Mutations in an antibody Fv designed against an AlpA family phage regulatory protein

Target, an AlpA family phage regulatory protein from Thermodesulfobacteriota: MTTHKTTQGKSNEFATPKLLRLRQVLQIIPVSRSTWWSGVRDGRFPRPIKLSIGCTCWRESDVLRLVEGENSTRQTD

Starting Fv, with heavy (HC) and light (LC) chains each numbered sequentially: VH: EVQLVESGGGLVQPGGSLRLSCAASGFIFSLYKIHWVRQAPGKGLEWVAYIRIRTGRTSYADSVKGRFTISADTSKNTAYLQMNSLRAEDTAVYYCARNGIGMGWAFAYWGQGTLVTVSS VL: DIQMTQSPSSLSASVGDRVTITCRASQSISNYLAWYQQKPGKAPKLLIYSASRLQSGVPSRFSGSRSGTDFTLTISSLQPEDFATYYCQQYYSLPLTFGQGTKVEIK

Modelled complex:
């Protein structure tokens, strides 16, 4: 059945947060590497997640929140 | 380099219609919001509308609700403001604007504006 | 709707003067406030966001502060290129609203 082949693509049991490496972050956020890290240190940009030794990444949702901007309720349009 | 360029302004009679365009470049258009802000001659700034391009979510100032429609075409990296039932008080320079990254809804980027004159 | 009231409406000043412009919100808006500079025939330029954070490329003589619902833009030593109209804008909630503007003129 085609349905059992497709259920893996939407199952929460296999989902991890979409994670971005710095290069992918900078494709979304068009700033220099030094500007990005300055913002991380200053608290303007999200802190990274270290998945393992040498693997520094960011949640896509945190990066997109910078793009969309927040007002009084963090999530309001 | 982020750029926003408005076009489509002109002279139109009351009750008429006009469509403004906001051509965007230098960023991934579908991930951002585009706002329209207007300024009547010699007057201050008035927020008009926004679209969140990724979701299609829109909101309008009460002064234009029901008459203006904001939309976007991701294949052309362009947002639009369809203005119907135009009135003399809609006479203004119309700017498109985009918020800065990490700056909430503060507008770090503006076009140069396009003039709309509604006059008999 | 949140009303933003600027004062003064205009002022005259000389190069080197300290200039202070005030914006009052009709309710609490936290730090969701921006300041813009606009010169005749030009689009507004963002100076300050989050009440006190300086936008990239803006000279350090510009600063912003908040006390309750009162927000202040200060130019510590006015320069010739600073003669312009200044606007505050709240982004706490929709509709986004601006102050009526403060024109800074040459004395």
């Amino acid at each position: 059945m085609t349905t059992h082949k497709t259920t893996q693509g939407k199952s929460n049991e296999f989902a991890t947060p979409k994670l971005l490496r710095l290069r992918q972050v900078l494709q979304i956020i068009p700033v220099s590497r030094s500007t990005w890290w300055s913002g991380v240190r200053d608290g303007r940009f999200p802190r990274p997640i270290k998945l393992s030794i040498g693997c520094t990444c960011w949640r896509e949702s945190d990066v997109l929140r910078l793009v969309e901007g927040e007002n009084s309720t963090r999530q309001t349009d | 380099e982020v750029q926003l360029v408005e076009s489509g302004g002109g002279l139109v009679q009351p009750g008429g219609s006009l469509r403004l365009s906001c051509a965007a470049s230098g960023f991934i258009f579908s991930l951002y919001k585009i706002h329209w802000v207007r300024q009547a001659p010699g007057k201050g700034l008035e927020w008009v509308a926004y679209i969140r391009i990724r979701t299609g979510r829109t909101s309008y100032a009460d002064s234009v609700k029901g008459r203006f429609t904001i939309s976007a075409d991701t294949s052309k990296n362009t947002a639009y403001l369809q203005m119907n039932s135009l009135r003399a008080e809609d006479t203004a320079v119309y700017y498109c604007a985009r918020n800065g990254i990490g700056m909430g809804w503060a507008f770090a980027y503006w076009g140069q504006g396009t003039l709309v004159t509604v006059s008999s | 709707d949140i009303q933003m009231t600027q004062s003064p409406s205009s002022l005259s000043a000389s190069v080197g003067d300290r200039v202070t412009i005030t914006c009052r919100a009709s309710q609490s808006i936290s730090n969701y406030l921006a300041w813009y500079q606009q010169k005749p025939g030009k689009a507004p330029k963002l100076l300050i966001y989050s009440a006190s954070r300086l936008q990239s490329g803006v000279p350090s003589r510009f600063s912003g502060s908040r006390s309750g619902t009162d927000f202040t833009l200060t130019i510590s030593s006015l320069q010739p290129e600073d003669f312009a109209t200044y606007y505050c804008q709240q982004y706490y909630s929709l509709p986004l609203t601006f102050g009526q503007g403060t024109k800074v003129e040459i004395k």

All structures and binding outcomes below were predicted by computation, and none was measured in an assay.

Step 1. LC S93->D, in CDR-L3, left predicted affinity about the same as that of the starting design, the first template. The serine had only grazed target N71, while the aspartate formed a salt bridge with target R74. Exposed charge pairs often gain little over contact with water, which may explain why. The template was kept.

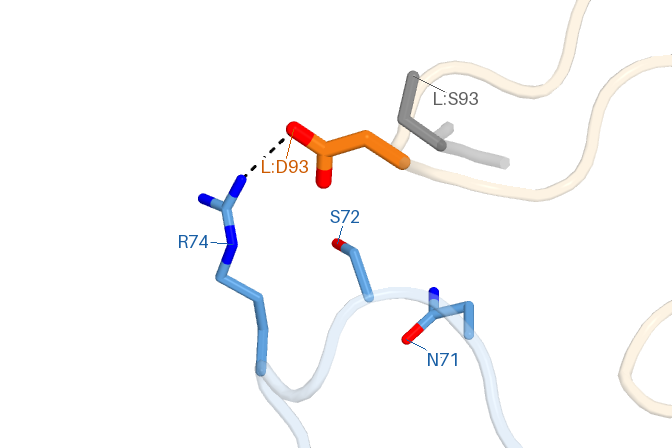
LC S93->D near target N71, S72 and R74, with the old side chain in gray, the new one in orange and target residues in blue. Throughout, dashed lines are the polar contacts of just the one model drawn; the text follows the consensus of the predictions, so the two can differ.

Step 2. HC Y32->F + HC G102->L was predicted to bind about as well as the template, which stayed. In CDR-H1, F32 still packed against target V67 but lost the hydrogen bond to the target I28 backbone. In CDR-H3, L102 kept the glycine's backbone hydrogen bond with target L66 and added packing against target I29, F45 and L66. However, the pose shifted, HC I101 left target I29 and L66, and HC L31 left target I28. The new hydrophobic contacts seemed to replace old ones.

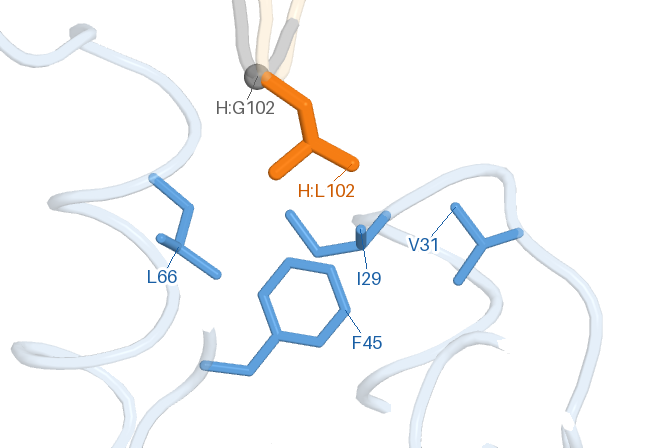
HC G102->L with target I29, V31, F45 and L66, the old binder laid onto the new pose.

Step 3. LC N31->S made no appreciable difference to predicted affinity and was not kept. Neither residue at this CDR-L1 position made lasting contact with the target. Elsewhere, the hydrogen bond from HC Y32 to the target I28 backbone disappeared at no evident cost.

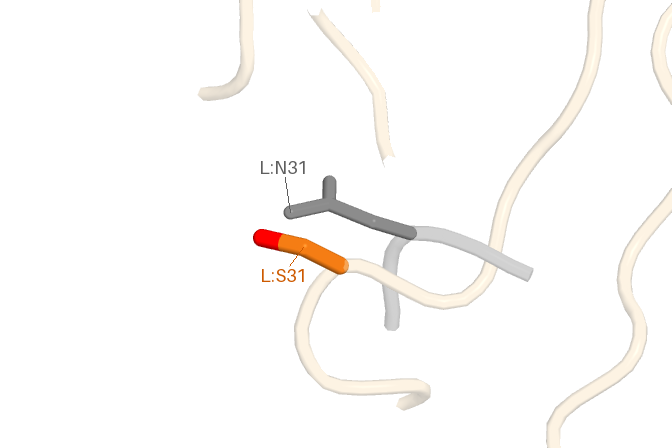
LC N31->S, with no target residue close enough to be drawn.

Step 4. HC L31->F + LC Y32->V was less likely to bind, by the model, and was dropped. HC F31 packed against target I28 and L64 just as the leucine had. LC V32 lost the tyrosine's packing against target N71 and S72, and LC Y92 lost its hydrogen bonds and packing with target S72, although LC R53 gained contact with target R44. The losses suggested that valine was too short to support this loop contact, but neither mutation was tried alone.

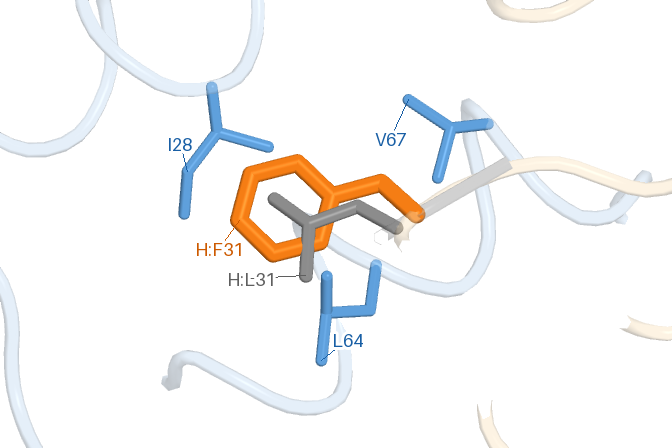
HC L31->F with target I28, L64 and V67.

Step 5. With HC Y32->F alone, predicted affinity was essentially unchanged, and so was the template. The ring stayed against target V67, while the hydrogen bond to the target I28 backbone and the packing of HC L31 on that residue were lost. The tyrosine hydroxyl therefore appeared dispensable.

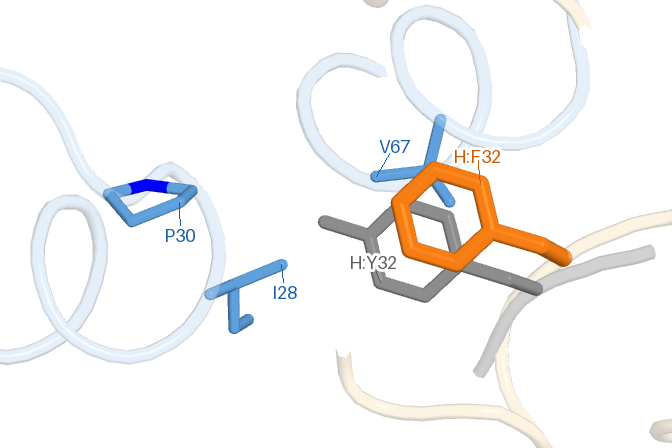
HC Y32->F with target I28, P30 and V67.

Step 6. LC S93->Q was predicted to bind neither better nor worse, and was set aside. The serine had brushed target N71, and the longer glutamine only brushed target N71 and S72. Together with step 1, this suggested a tolerant position at the rim of the interface.

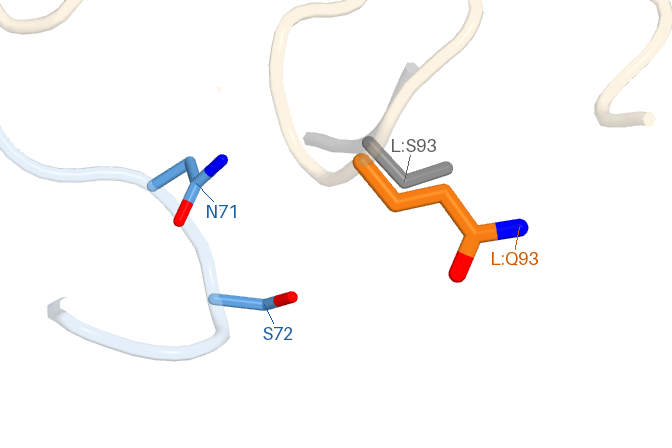
LC S93->Q with target N71 and S72.

Step 7. HC I28->T + HC G100->L gave a much lower predicted affinity and was discarded. In the template, HC I28 in CDR-H1 lay lightly against target Q27 and I28, and HC G100 in CDR-H3 against target L66. The variant could not be placed reliably on the target. Leucine may have crowded a loop that needed a glycine, but the effects of the two mutations could not be separated.

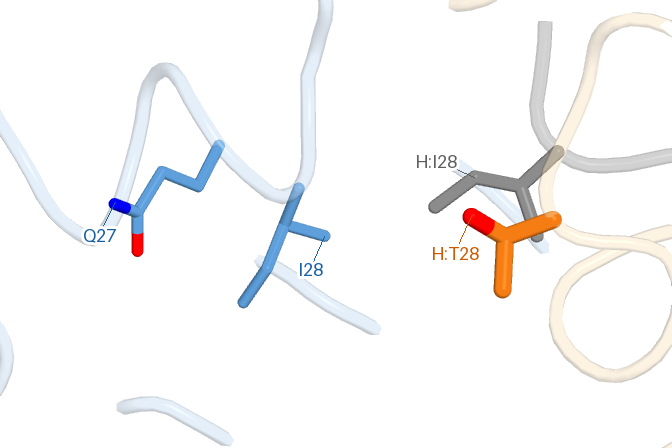
HC I28->T with target Q27 and I28.

Step 8. HC G104->I + LC R53->Q was far less likely to bind, by the model, and the template stood. HC G104 in CDR-H3 had just reached target G69 and E70, and LC R53 in CDR-L2 had sat near the like charge of target R44. No dependable pose emerged. Any relief of charge repulsion may have been outweighed by isoleucine crowding the target loop, though the arginine could also have been useful.

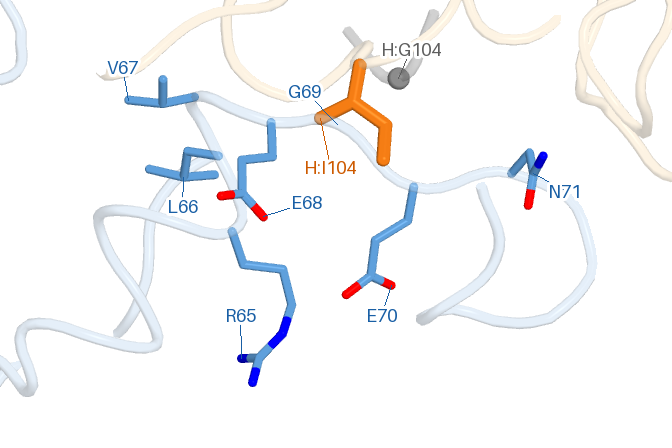
HC G104->I with target R65 through N71, the variant laid onto the earlier design's pose.

Step 9. HC I101->V + HC G102->F was predicted to bind worse and was not adopted. V101 packed against target I29 and L66, as the isoleucine had. F102 reached target F45 but lost the backbone hydrogen bond with target L66. The ring may have displaced the loop from that bond, although the smaller valine could have contributed.

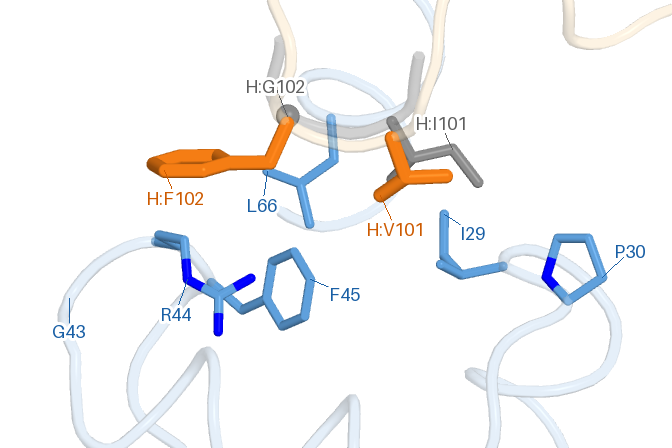
HC I101->V + HC G102->F with target I29, P30, R44, F45 and L66.

Step 10. For HC Y50->W + LC Y32->F, predicted affinity stayed level, leaving the template in place. HC position 50, in CDR-H2, made no persistent contact with either side chain. LC F32 held target N71 but released S72. HC K33 and R52 gained salt bridges with target E70, and HC W105 took over from HC K33 in bonding to the target E68 backbone, while HC L31 and Y32 lost their contacts with target I28. These exchanges apparently balanced out.

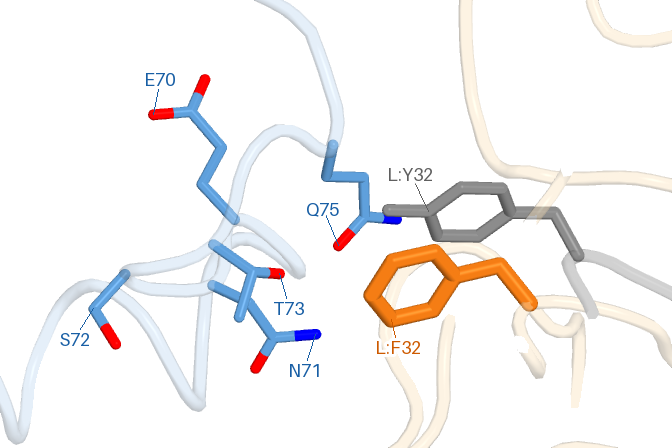
LC Y32->F with target E70, N71, S72, T73 and Q75.

Step 11. HC Y32->I + HC G102->M lowered predicted affinity and was rejected. The original residues had contacted target I28 and V67 and the backbone of target L66. The variant's pose was too uncertain for contacts to explain the result. Losing the ring at HC 32 or adding bulk at HC 102 could each have mattered.

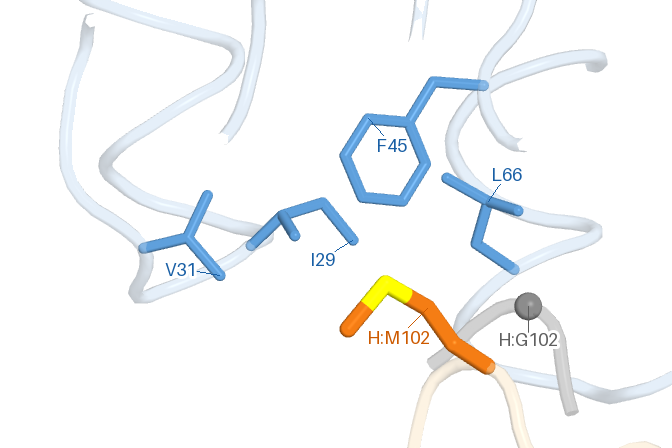
HC G102->M with target I29, V31, F45 and L66.

Step 12. HC G102->Q was about as likely to bind as the template, by the model, and did not replace it. The glutamine kept the backbone bond with target L66, packed against target R44 and L66, and hydrogen bonded to the target R44 backbone. HC I28 gained packing on target I28, and the salt bridge with target E68 passed from HC R54 to HC K33. This flexible polar side chain fitted, but its extra contacts brought no net gain.

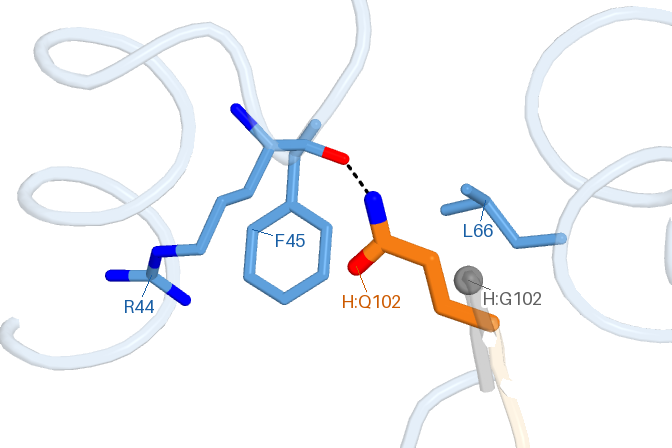
HC G102->Q with target R44, F45 and L66.

Step 13. HC W105->F + LC L94->I was predicted to bind better and became the template. In CDR-H3, F105 kept the packing against target G69 and E70 but gave up target N71 and the hydrogen bond to the target G69 backbone. In CDR-L3, I94 lightly touched target N71, where the leucine had made no regular contact. LC R53 gained packing on target R44 and a hydrogen bond to the target D42 backbone. HC K33 traded its backbone bond to target E68 for packing, and HC L31 and Y32 lost their contacts with target I28. The smaller ring may have let the Fv settle differently, but neither mutation could be credited alone.

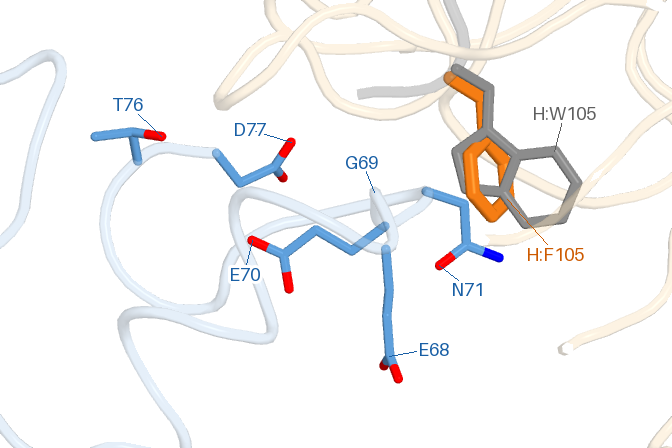
HC W105->F with target E68, G69, E70, N71, T76 and D77.

Step 14. HC K33->T raised predicted affinity further and was carried into the template. In CDR-H1, the lysine had only packed against target E68, whereas the threonine hydrogen bonded to its backbone. HC R52 gained packing on target E68, while contacts of HC F105 with target E70 and of LC Y32 with target S72 were lost. A short polar side chain may have made this bond more easily than a flexible lysine while leaving room for the arginine.

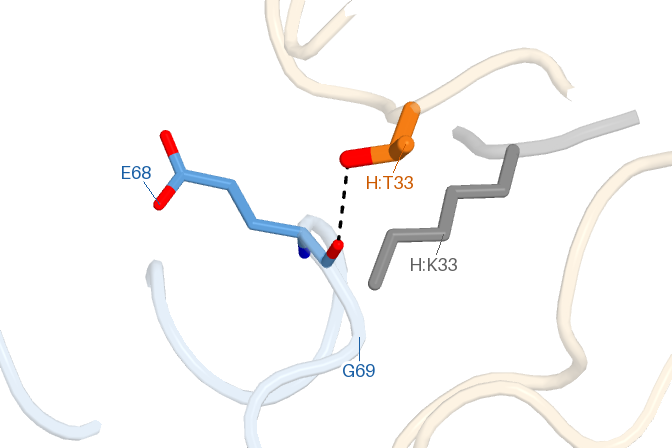
HC K33->T with target E68 and G69.

Step 15. HC G102->I was predicted to bind far worse than the updated template, which was retained. The isoleucine kept the backbone bond with target L66 and packed against target I29, F45 and L66, but the pose moved. HC I101 lost target L66 and LC R53 lost its bond to target D42, although HC F105 regained target E70. Leucine had made similar contacts without a penalty in step 2, so branching next to the backbone may have strained the loop, though that step had a different template and a second mutation.

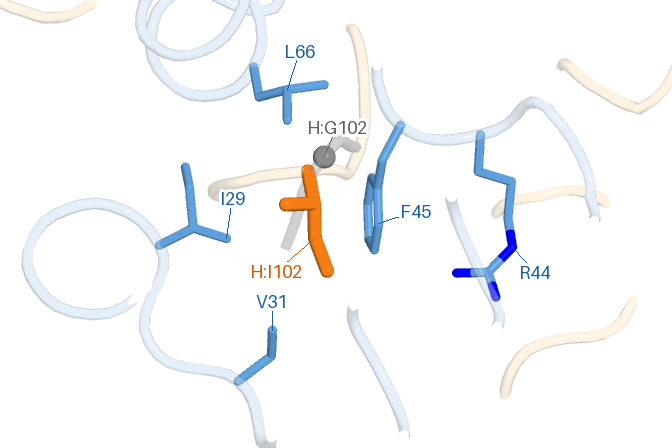
HC G102->I with target I29, V31, R44, F45 and L66.

Step 16. With HC Y32->L + HC G102->R, predicted affinity was lower, and the template was unchanged. L32 lost the packing against target V67, which HC F27 took up. R102 made the same contacts with target R44 and L66 as glutamine had in step 12. HC R52 and F105 gained hydrogen bonds to the backbone at target G69 and E70, respectively, but LC R53 lost its bond to target D42. The missing ring, or a positive charge beside target R44, may have been responsible.

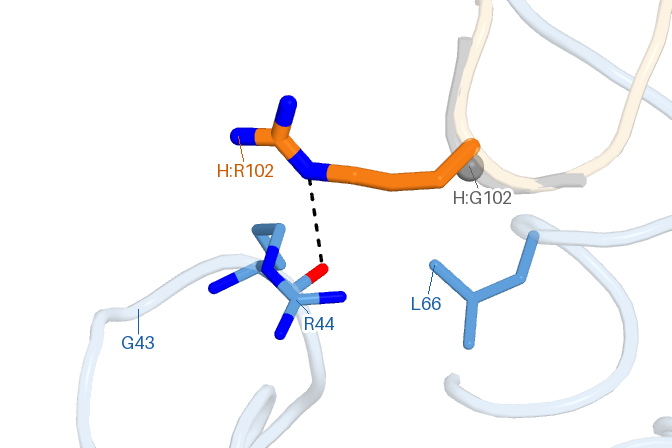
HC G102->R with target G43, R44 and L66.

The best design came from step 14 and carried HC K33->T + HC W105->F + LC L94->I. It was predicted to bind far better than the starting Fv, with moderate confidence in the modelled interface.

Final Fv: VH: EVQLVESGGGLVQPGGSLRLSCAASGFIFSLYTIHWVRQAPGKGLEWVAYIRIRTGRTSYADSVKGRFTISADTSKNTAYLQMNSLRAEDTAVYYCARNGIGMGFAFAYWGQGTLVTVSS VL: DIQMTQSPSSLSASVGDRVTITCRASQSISNYLAWYQQKPGKAPKLLIYSASRLQSGVPSRFSGSRSGTDFTLTISSLQPEDFATYYCQQYYSIPLTFGQGTKVEIK

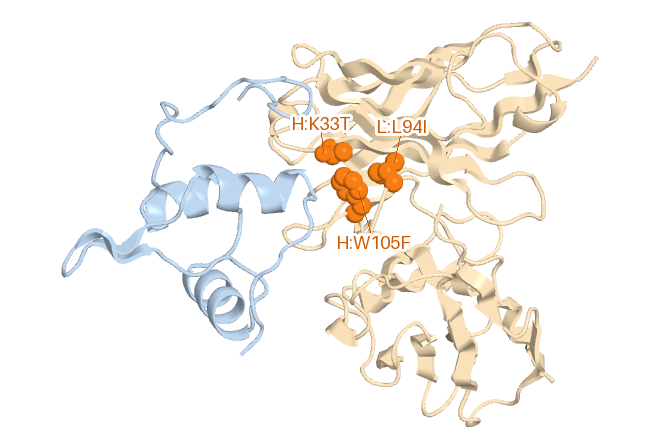
The whole final complex, with the target in pale blue, the binder in pale orange and side chains that differ from the start as orange spheres.

Overall, the predictions favored a binder that followed the backbone of target L66 to S72. HC G102, N99 and T33 hydrogen bonded to it at target L66, V67 and E68, with threonine preferred to lysine at HC 33. HC I101 supplied aliphatic packing against target I29, P30 and L66, and HC R52 and R54 supplied positive charge for target E70 and E68. Aromatic rings appeared to suit HC 32, against target V67, and LC 32, against target N71, and at both the hydroxyl seemed optional. HC F105, against target G69, was favored together with LC I94. At the edges, LC R53 paired with target D42 despite the nearby target R44, and LC Y91 bonded to target N71.

The predictions argued against isoleucine at HC 102, where no replacement improved on glycine. Less certainly, because the mutations came in pairs, they disfavored bulky residues in place of HC G100 and G104 and aliphatic residues in place of either Y32. Extra contacts alone did not ensure higher predicted affinity, particularly when they displaced existing ones.